# Fitting a minibinder to a charged face of a MarR regulator

This site on a MarR family transcriptional regulator from Alphaproteobacteria mixes exposed hydrophobic side chains with several arginines and an aspartate. A binder has to cover the greasy patches while compensating any charged group it takes away from water.

Target sequence: MAKDAPDAAAGAGADEPALRLPDYLPYRLSVASNQVSRLIARAYQDRFGLSIWEWRVIAVLGAGEALTAQAICEATAMDKVSVSRAIRSLDDRGLVARTPQEADRRASDVSLTDAGRAVYAEIAPLALVYEQALLEGFSETEREMLDGLLTRLEERAASLASEGGPSDDPSGLSRRPPGSATAR

Starting minibinder, 69 residues: SLEKAVKALDYIIDKAKEKGVDTLDVELYMDFASGEYAGYSAKRILEIVYEHFFGRDPEYADFLATFNQ

The two are predicted to dock like this:
Amino acid sequence: MAKDAPDAAAGAGADEPALRLPDYLPYRLSVASNQVSRLIARAYQDRFGLSIWEWRVIAVLGAGEALTAQAICEATAMDKVSVSRAIRSLDDRGLVARTPQEADRRASDVSLTDAGRAVYAEIAPLALVYEQALLEGFSETEREMLDGLLTRLEERAASLASEGGPSDDPSGLSRRPPGSATAR
Amino acid sequence: SLEKAVKALDYIIDKAKEKGVDTLDVELYMDFASGEYAGYSAKRILEIVYEHFFGRDPEYADFLATFNQ
């Protein structure tokens, strides 16, 4: 609170709904993501001395063509400070290179060097092995359902952010009826 | 500026290494804080990250000096 950051319901007043973290979906997603990330880190930290941010940048560039720093932010869901730091570190190690775009020389593309491509080629198969191990025991239907539910959550969160939040306000907002279209 | 924010993040990561804090924990918390405090300045988010791991310890003023006053 004194640190200019929002605080969860401090003091837990009477008559307020209790937030139970083990039942709270954003907390559950955070815990699961951290556990998966720590497992995958075994594929790149000890052997290659890469941070998770550096690995994410390599992975995005390895799956496709060169990208701008902004496109890397979007593809990794990382903030620009973390992406900028990771690119600088990879550039210093000779794993990425920057080149001006031909269409707009004020914009720069980031791409893997030959050394960066070699690192990607060593880590990516192991990362896929860990992914398969995580999904062992899930049916094809369950994997498809999981992907669809994650997509729906992402789309709904983006929709609510662009609307300025939920329209349900105790001070008098009314609820809209559900529509047959799933525009969230 | 972005360059100053990157240097401030360098300071946090280097300090984490000195204090025996796992830098993966710092990176995961930075990802969390950037999402939780979306809309805050990069400086304010980095202050939140610093304070989370170290509090306002005696070196806090040195950390703040990494920004362009």
């Amino acid at each position: 609170m004194a640190k200019d950051a929002p605080d969860a319901a401090a003091g837990a007043g009477a008559d307020e709904p209790a937030l139970r973290l083990p039942d709270y979906l954003p907390y559950r997603l955070s815990v699961a993501s951290n556990q998966v990330s720590r497992l995958i880190a075994r594929a790149y930290q000890d052997r290659f001395g890469l941070s998770i941010w550096e690995w994410r940048v390599i992975a995005v560039l390895g799956a496709g063509e060169a990208l701008t720093a902004q496109a890397i932010c979007e593809a990794t869901a990382m903030d620009k400070v973390s992406v900028s730091r990771a690119i600088r570190s990879l550039d210093d190690r000779g794993l990425v290179a920057r080149t001006p775009q031909e269409a707009d020389r004020r914009a720069s593309d980031v791409s893997l060097t030959d050394a960066g491509r070699a690192v990607y080629a060593e880590i990516a198969p192991l990362a896929l092995v860990y992914e398969q191990a995580l999904l062992e025991g899930f049916s094809e239907t369950e994997r498809e359902m999981l992907d669809g539910l994650l997509t729906r959550l992402e789309e709904r969160a983006a929709s609510l952010a662009s609307e300025g939040g939920p329209s349900d306000d105790p001070s008098g907002l009314s609820r809209r009826p559900p529509g047959s279209a799933t525009a969230r | 500026s972005l360059e100053k924010a990157v240097k401030a993040l360098d300071y946090i990561i280097d300090k984490a290494k000195e204090k025996g804090v796992d830098t993966l924990d710092v990176e995961l918390y930075m990802d969390f804080a950037s999402g939780e405090y979306a809309g805050y300045s990069a400086k304010r988010i980095l202050e939140i990250v610093y304070e989370h791991f170290f509090g306002r310890d005696p070196e806090y003023a040195d950390f703040l000096a990494t920004f362009n006053q």

All structures and binding effects here come from computation, not measurement. The binder's first helix lies against target Val81 and Arg85, while its second crosses target Arg38, Ile52 and Trp53. Each mutant is made from, and compared with, the best design so far, called the template.

## 1. Y37F and H52K

Together, Y37F and H52K are predicted to strengthen binding. Neither loop position 37 nor position 52 in helix 3 makes steady contact before or after. Binder Leu28 gains packing against target Arg38, but the contacts offer no direct explanation. Both mutations enter the template.

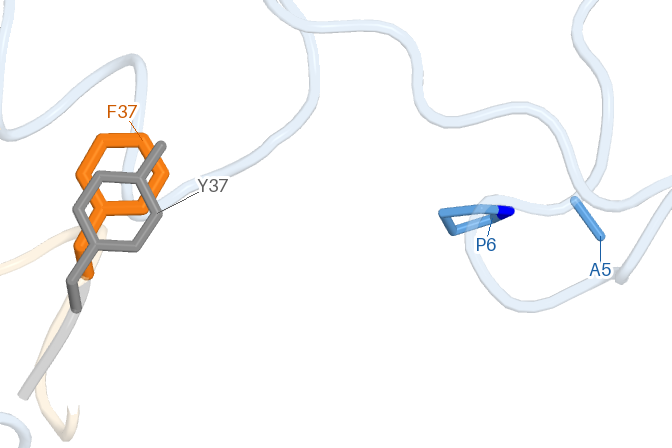
Y37F near target Ala5 and Pro6, with the old side chain gray, the new one orange and target residues blue. Throughout, dashed lines are the polar contacts of just the one model drawn; the text goes by what most predictions agree on, which may be fewer bonds.

## 2. R44E

R44E leaves predicted binding about the same. This helix 3 position stays off the interface with either charge, and the template keeps its arginine.

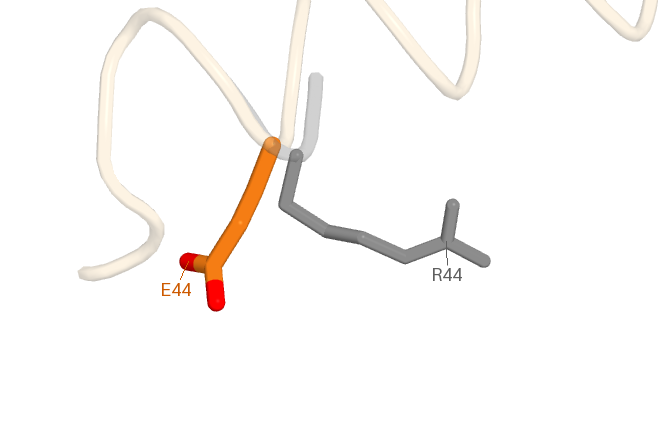
R44E, with no target residue near enough to draw.

## 3. L24V and F32L

Pairing L24V with F32L makes little predicted difference. In helix 2, the shorter Val24 keeps target Arg38 but loses Ile52, which binder Leu28 picks up in a shifted pose, perhaps compensating. Position 32 only grazes the target either way. The template stands.

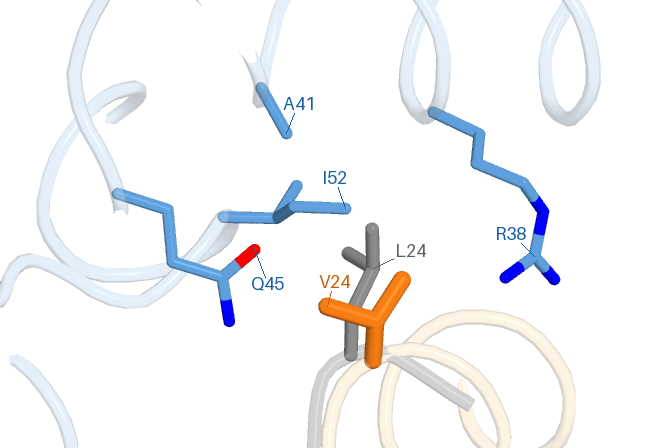
L24V with target Arg38, Ala41, Gln45 and Ile52.

## 4. L24Y, E27D, L28I and F32L

L24Y, E27D, L28I and F32L are predicted to weaken binding greatly. Tyr24 finds backbone hydrogen bonds at target Ser37 and Arg38. However, Asp27, one methylene shorter than glutamate, loses the hydrogen bonds to target Ser51 and the Ile52 backbone. The pose shifts, and binder Leu9, Met30 and Asp31 lose contacts with target Trp53, a plausible source of the penalty.

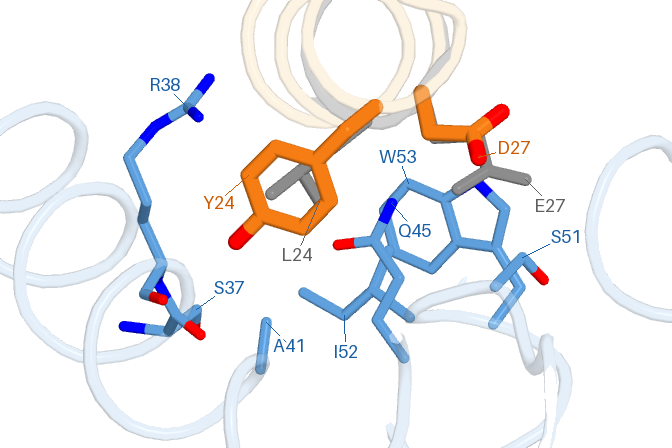
L24Y and E27D among target Ser37, Arg38, Ser51, Ile52 and Trp53.

## 5. L2F, I13L, D25M and E27M

Predicted binding falls sharply with L2F, I13L, D25M and E27M. The methionines remove carboxylates that paired with target Arg38 and hydrogen-bonded to Ser51 and Ile52, while the other mutations alter helix 1 packing residues. The mutant cannot be placed reliably, so its contacts are unknown.

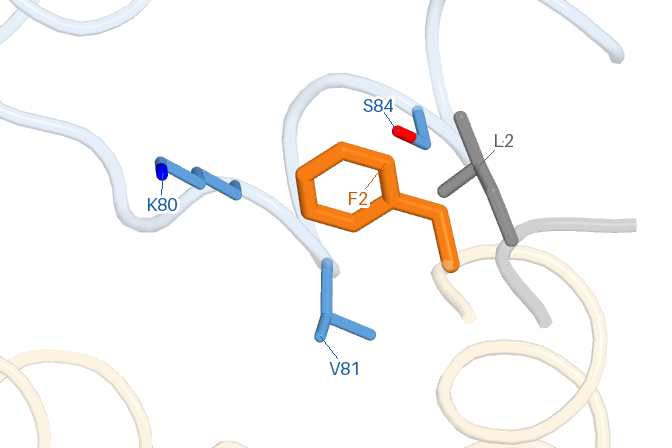
L2F beside target Lys80, Val81 and Ser84.

## 6. L24I and M30R

L24I with M30R is also predicted to weaken binding severely, and no dependable pose emerges. In the template, Leu24 rests on target Arg38 and Ile52, and Met30 on target Trp53. Arginine may be unwelcome on this basic face, and beta-branched isoleucine may fit poorly, but the two effects cannot be separated.

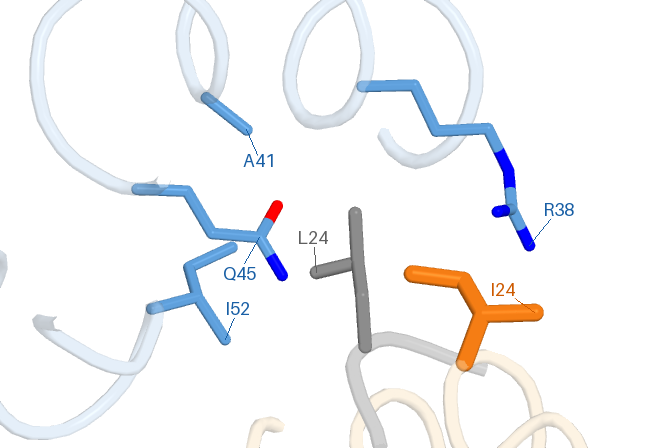
L24I laid onto the template's pose, near target Arg38, Ala41, Gln45 and Ile52.

## 7. Y11F, Y29F, G35N and E36M

Y11F, Y29F, G35N and E36M are predicted to strengthen binding. At the end of helix 2, Met36 lies against target Tyr24 and Tyr27, where glutamate made no lasting contact, and Asn35 brushes target Ser30. Both phenylalanines stay off the interface.

As the pose shifts, binder Leu24 reaches target Gln45, binder Met30 reaches Val81, and the binder's Leu28 backbone hydrogen-bonds to target Asn34. Flexible, nonpolar methionine suits aromatic rings, though no single mutation can take the credit. All four join the template.

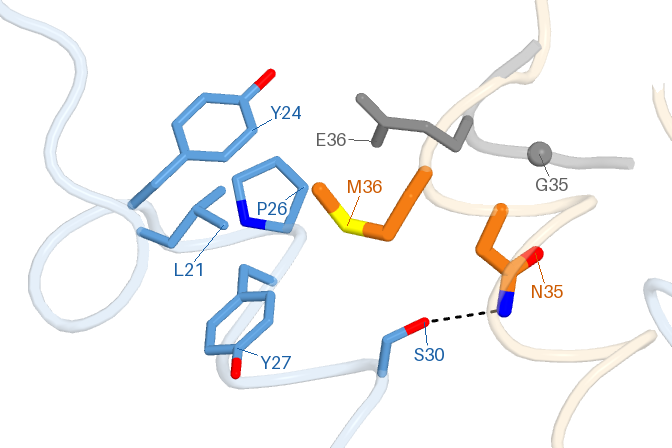
E36M and G35N near target Tyr24, Tyr27 and Ser30.

## 8. D25E, E27D, N35P and M36E

A large loss of binding is predicted for D25E, E27D, N35P and M36E. Glu25 preserves the salt bridge to target Arg38, but Asp27 again misses the target's Ile52 backbone, bonding to Trp53 instead. Glu36 gives up the target tyrosines, and Pro35 may distort the end of the helix in this shifted pose.

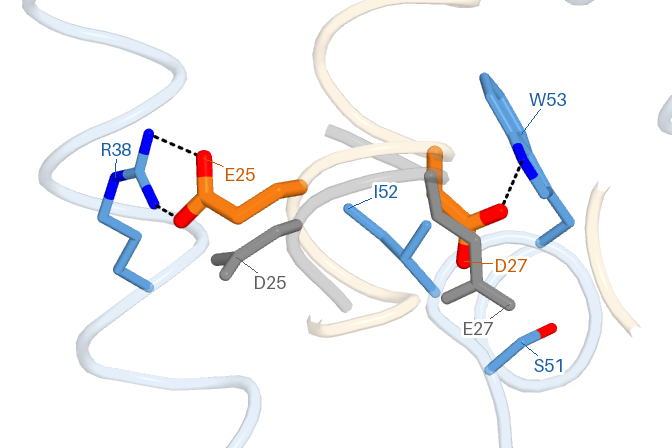
E27D and D25E with target Arg38, Ser51, Ile52 and Trp53.

## 9. L2Y, L24Y, L28Q and M30L

The mutant carrying L2Y, L24Y, L28Q and M30L is expected to bind far more weakly. The original side chains cover target Val81, Ile52, Asn34 and Trp53, among others. Larger rings and a polar amide could spoil that fit, but without a trustworthy pose this remains conjecture.

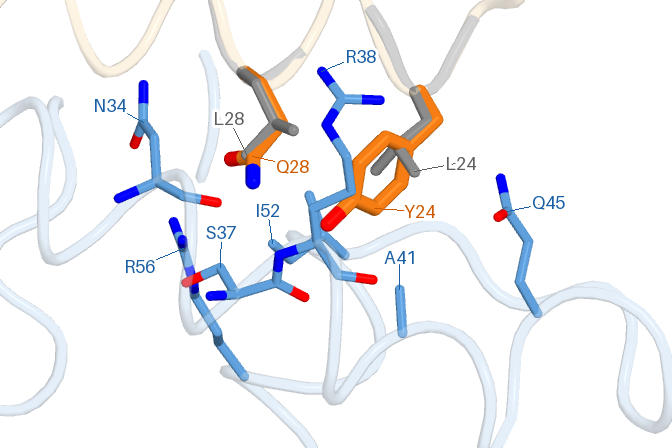
L24Y and L28Q laid onto the template's pose, near target Asn34, Arg38, Gln45 and Ile52.

## 10. E27P

E27P alone is predicted to weaken binding. Proline still touches target Ile52 and Trp53, but loses the Ser51 contact and the hydrogen bond to the Ile52 backbone. Both Asp27 mutants lose that bond too, suggesting that glutamate's reach matters, although proline may also strain helix 2.

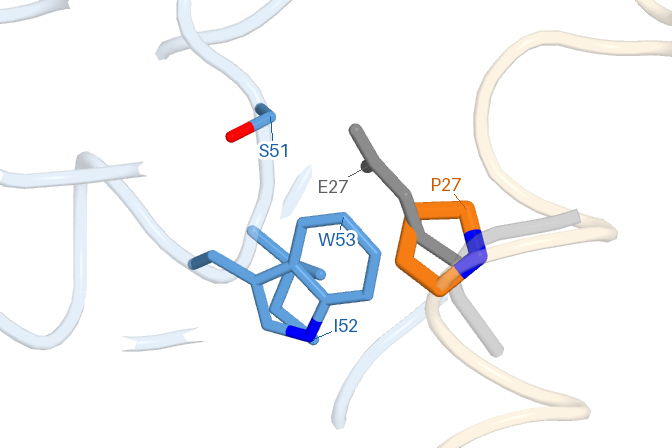
E27P against target Ser51, Ile52 and Trp53.

## 11. M36F

With M36F, predicted binding is essentially unchanged. The ring keeps target Tyr24 and trades Tyr27 for Leu21, apparently an even exchange of hydrophobic contacts. Met36 stays in the template.

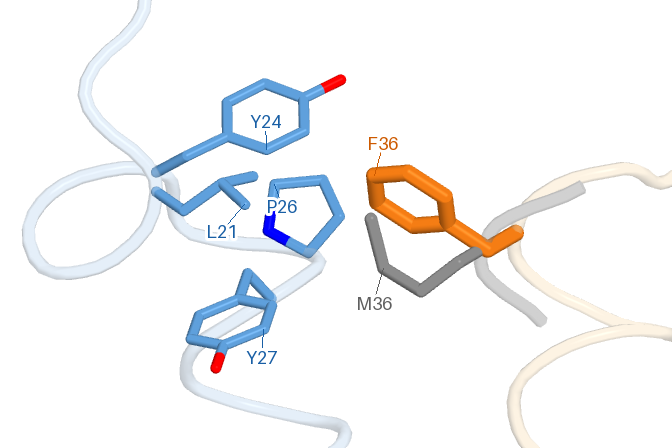
M36F among target Leu21, Tyr24, Pro26 and Tyr27.

## 12. A5F, D10E, M30W and N35S

Combining A5F, D10E, M30W and N35S is predicted to weaken binding. Phe5 stays on target Val81, Trp30 adds contacts with target Asp79 and Ser82, and Ser35 hydrogen-bonds to target Ser30. Glu10 keeps the salt bridge to target Arg88 but loses the one to Arg85. That loss, or the added bulk, may outweigh the new contacts.

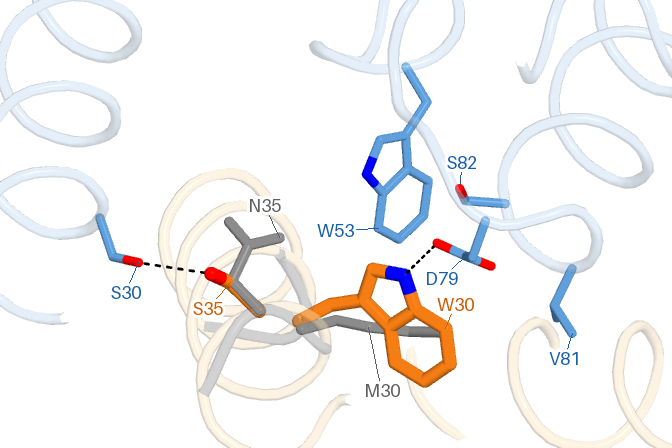
M30W and N35S with target Ser30, Trp53, Asp79, Val81 and Ser82.

## 13. L2Q, M30Y, F32I and M36Y

Modelled binding is much weaker with L2Q, M30Y, F32I and M36Y. Gln2 hydrogen-bonds to target Ser84 but leaves Val81, and Tyr30 likewise gives up target Val81 while bonding to Asp79. Ile32 and Tyr36 merely skim the target where their predecessors packed around its Tyr27. The new hydrogen bonds seem a poor substitute for nonpolar packing.

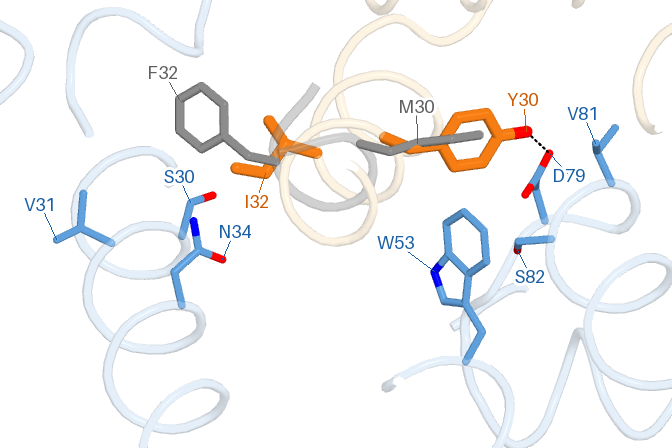
M30Y and F32I near target Ser30, Asn34, Trp53, Asp79 and Val81.

## 14. A5F, D10K, M30Q and M36W

A5F, D10K, M30Q and M36W lower the predicted affinity. Lys10 loses both salt bridges to target Arg85 and Arg88, which probably repel it, and Gln30 leaves target Trp53. The binder adopts a different pose, so Phe5 on target Pro125 and Val129, and Trp36 near target Arg47 and Ile123, say little about the original site.

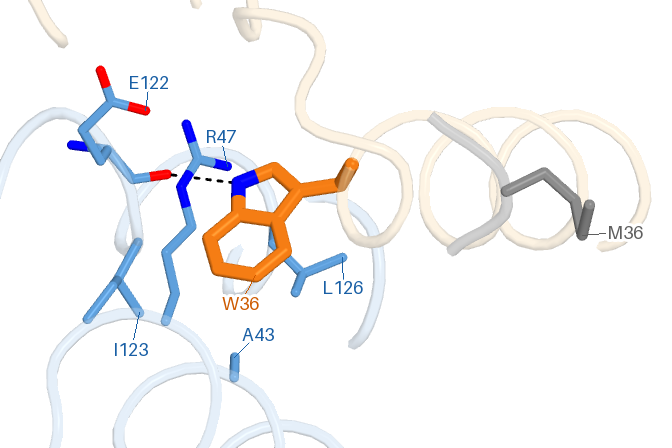
M36W with target Ala43, Arg47, Glu122, Ile123 and Leu126, the old binder laid onto the new pose.

## 15. V6L, L28M, D31Y and M36R

V6L, L28M, D31Y and M36R are predicted to weaken binding substantially. Leu6 adds target Arg88, and Met28 swaps target Arg38 for Ser37. In the shifted pose, bulky Tyr31 abandons target Trp53 and Arg56 for Ala77 and Met78. Arg36 leaves the target's tyrosines and approaches its Arg175, probably an unfavorable meeting of like charges.

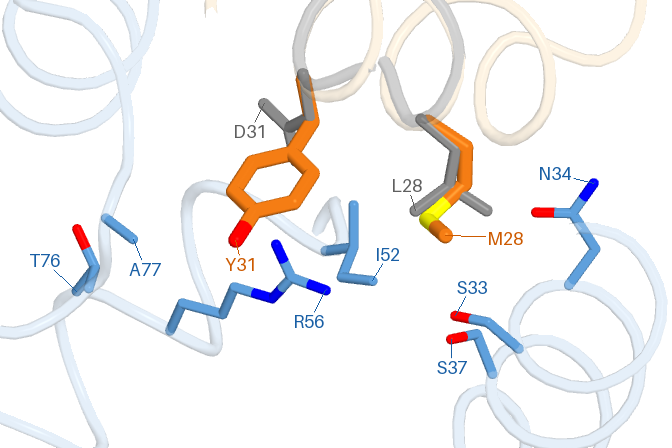
L28M and D31Y near target Asn34, Ser37, Arg56 and Ala77, the old binder laid onto the new pose.

## 16. L2R, D10F, I13L and L24V

A steep drop in computed binding follows L2R, D10F, I13L and L24V. No reliable arrangement is found. Judging from the template, Phe10 removes the partner of target Arg85 and Arg88, while Arg2 brings positive charge toward target Lys80, and either could be costly.

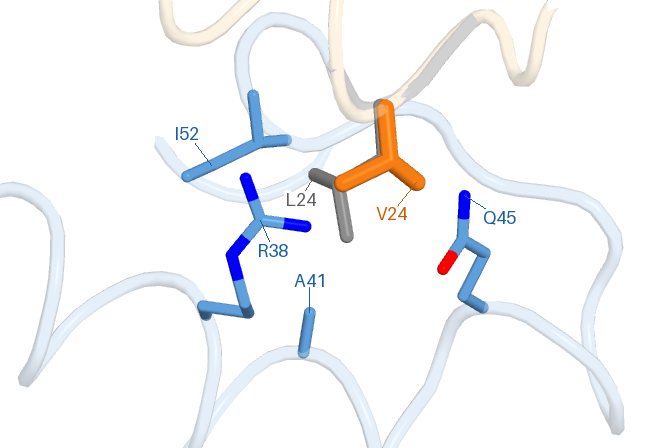
L24V laid onto the template's pose, beside target Arg38, Ala41, Gln45 and Ile52.

## 17. D31V

On its own, D31V is predicted to strengthen binding. Binder Asp31 hydrogen-bonds to target Trp53 and pairs with Arg56, but also sits close to target Asp79. Valine only lightly touches the first two, while binder Ile13 gains target Trp53 and binder Ser34 settles against Asp79.

Relief of repulsion, and of the cost of desolvating a carboxylate, may outweigh the lost bonds. Tyr31 also removes the charge, but is much larger and comes with three other mutations. Val31 is kept.

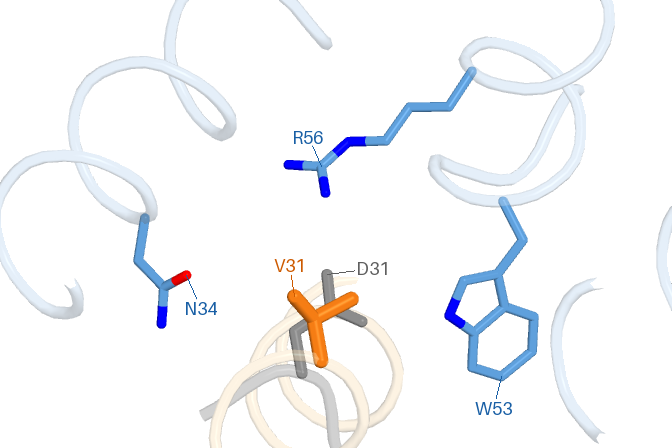
D31V with target Asn34, Trp53 and Arg56.

## What this target wants

The best design carries Y11F, Y29F, D31V, G35N, E36M, Y37F and H52K. It has a confidently modelled interface and is predicted to bind far more strongly than the starting minibinder.

Final sequence: SLEKAVKALDFIIDKAKEKGVDTLDVELFMVFASNMFAGYSAKRILEIVYEKFFGRDPEYADFLATFNQ

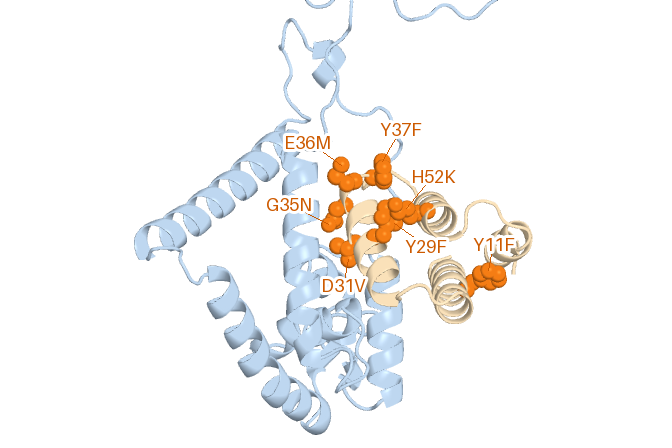
The final complex, with the target pale blue, the binder pale orange and side chains that differ from the start as orange spheres.

The predictions favor nonpolar side chains at binder positions 2, 5, 6, 9, 13 and 30, covering target Val81, Trp53 and Arg85. Binder Leu24 and Leu28 extend that packing around target Arg38, and binder Phe32 meets target Tyr27. Methionine and phenylalanine fare alike at binder position 36, although it is not among the final design's steady contacts.

Acids are favored where they have a well-placed partner: binder Asp10 with target Arg85 and Arg88, binder Asp25 with target Arg38, and binder Glu27 with the target's Ile52 backbone. At binder position 31, near target Asp79, small neutral valine is preferred to aspartate.

The predictions argue against proline at binder position 27. Less firmly, since these mutations come in groups, they discourage shortening Glu27, putting positive charge at binder positions 2, 10, 30 or 36, and replacing Leu2, Leu24 or Met30 with large rings.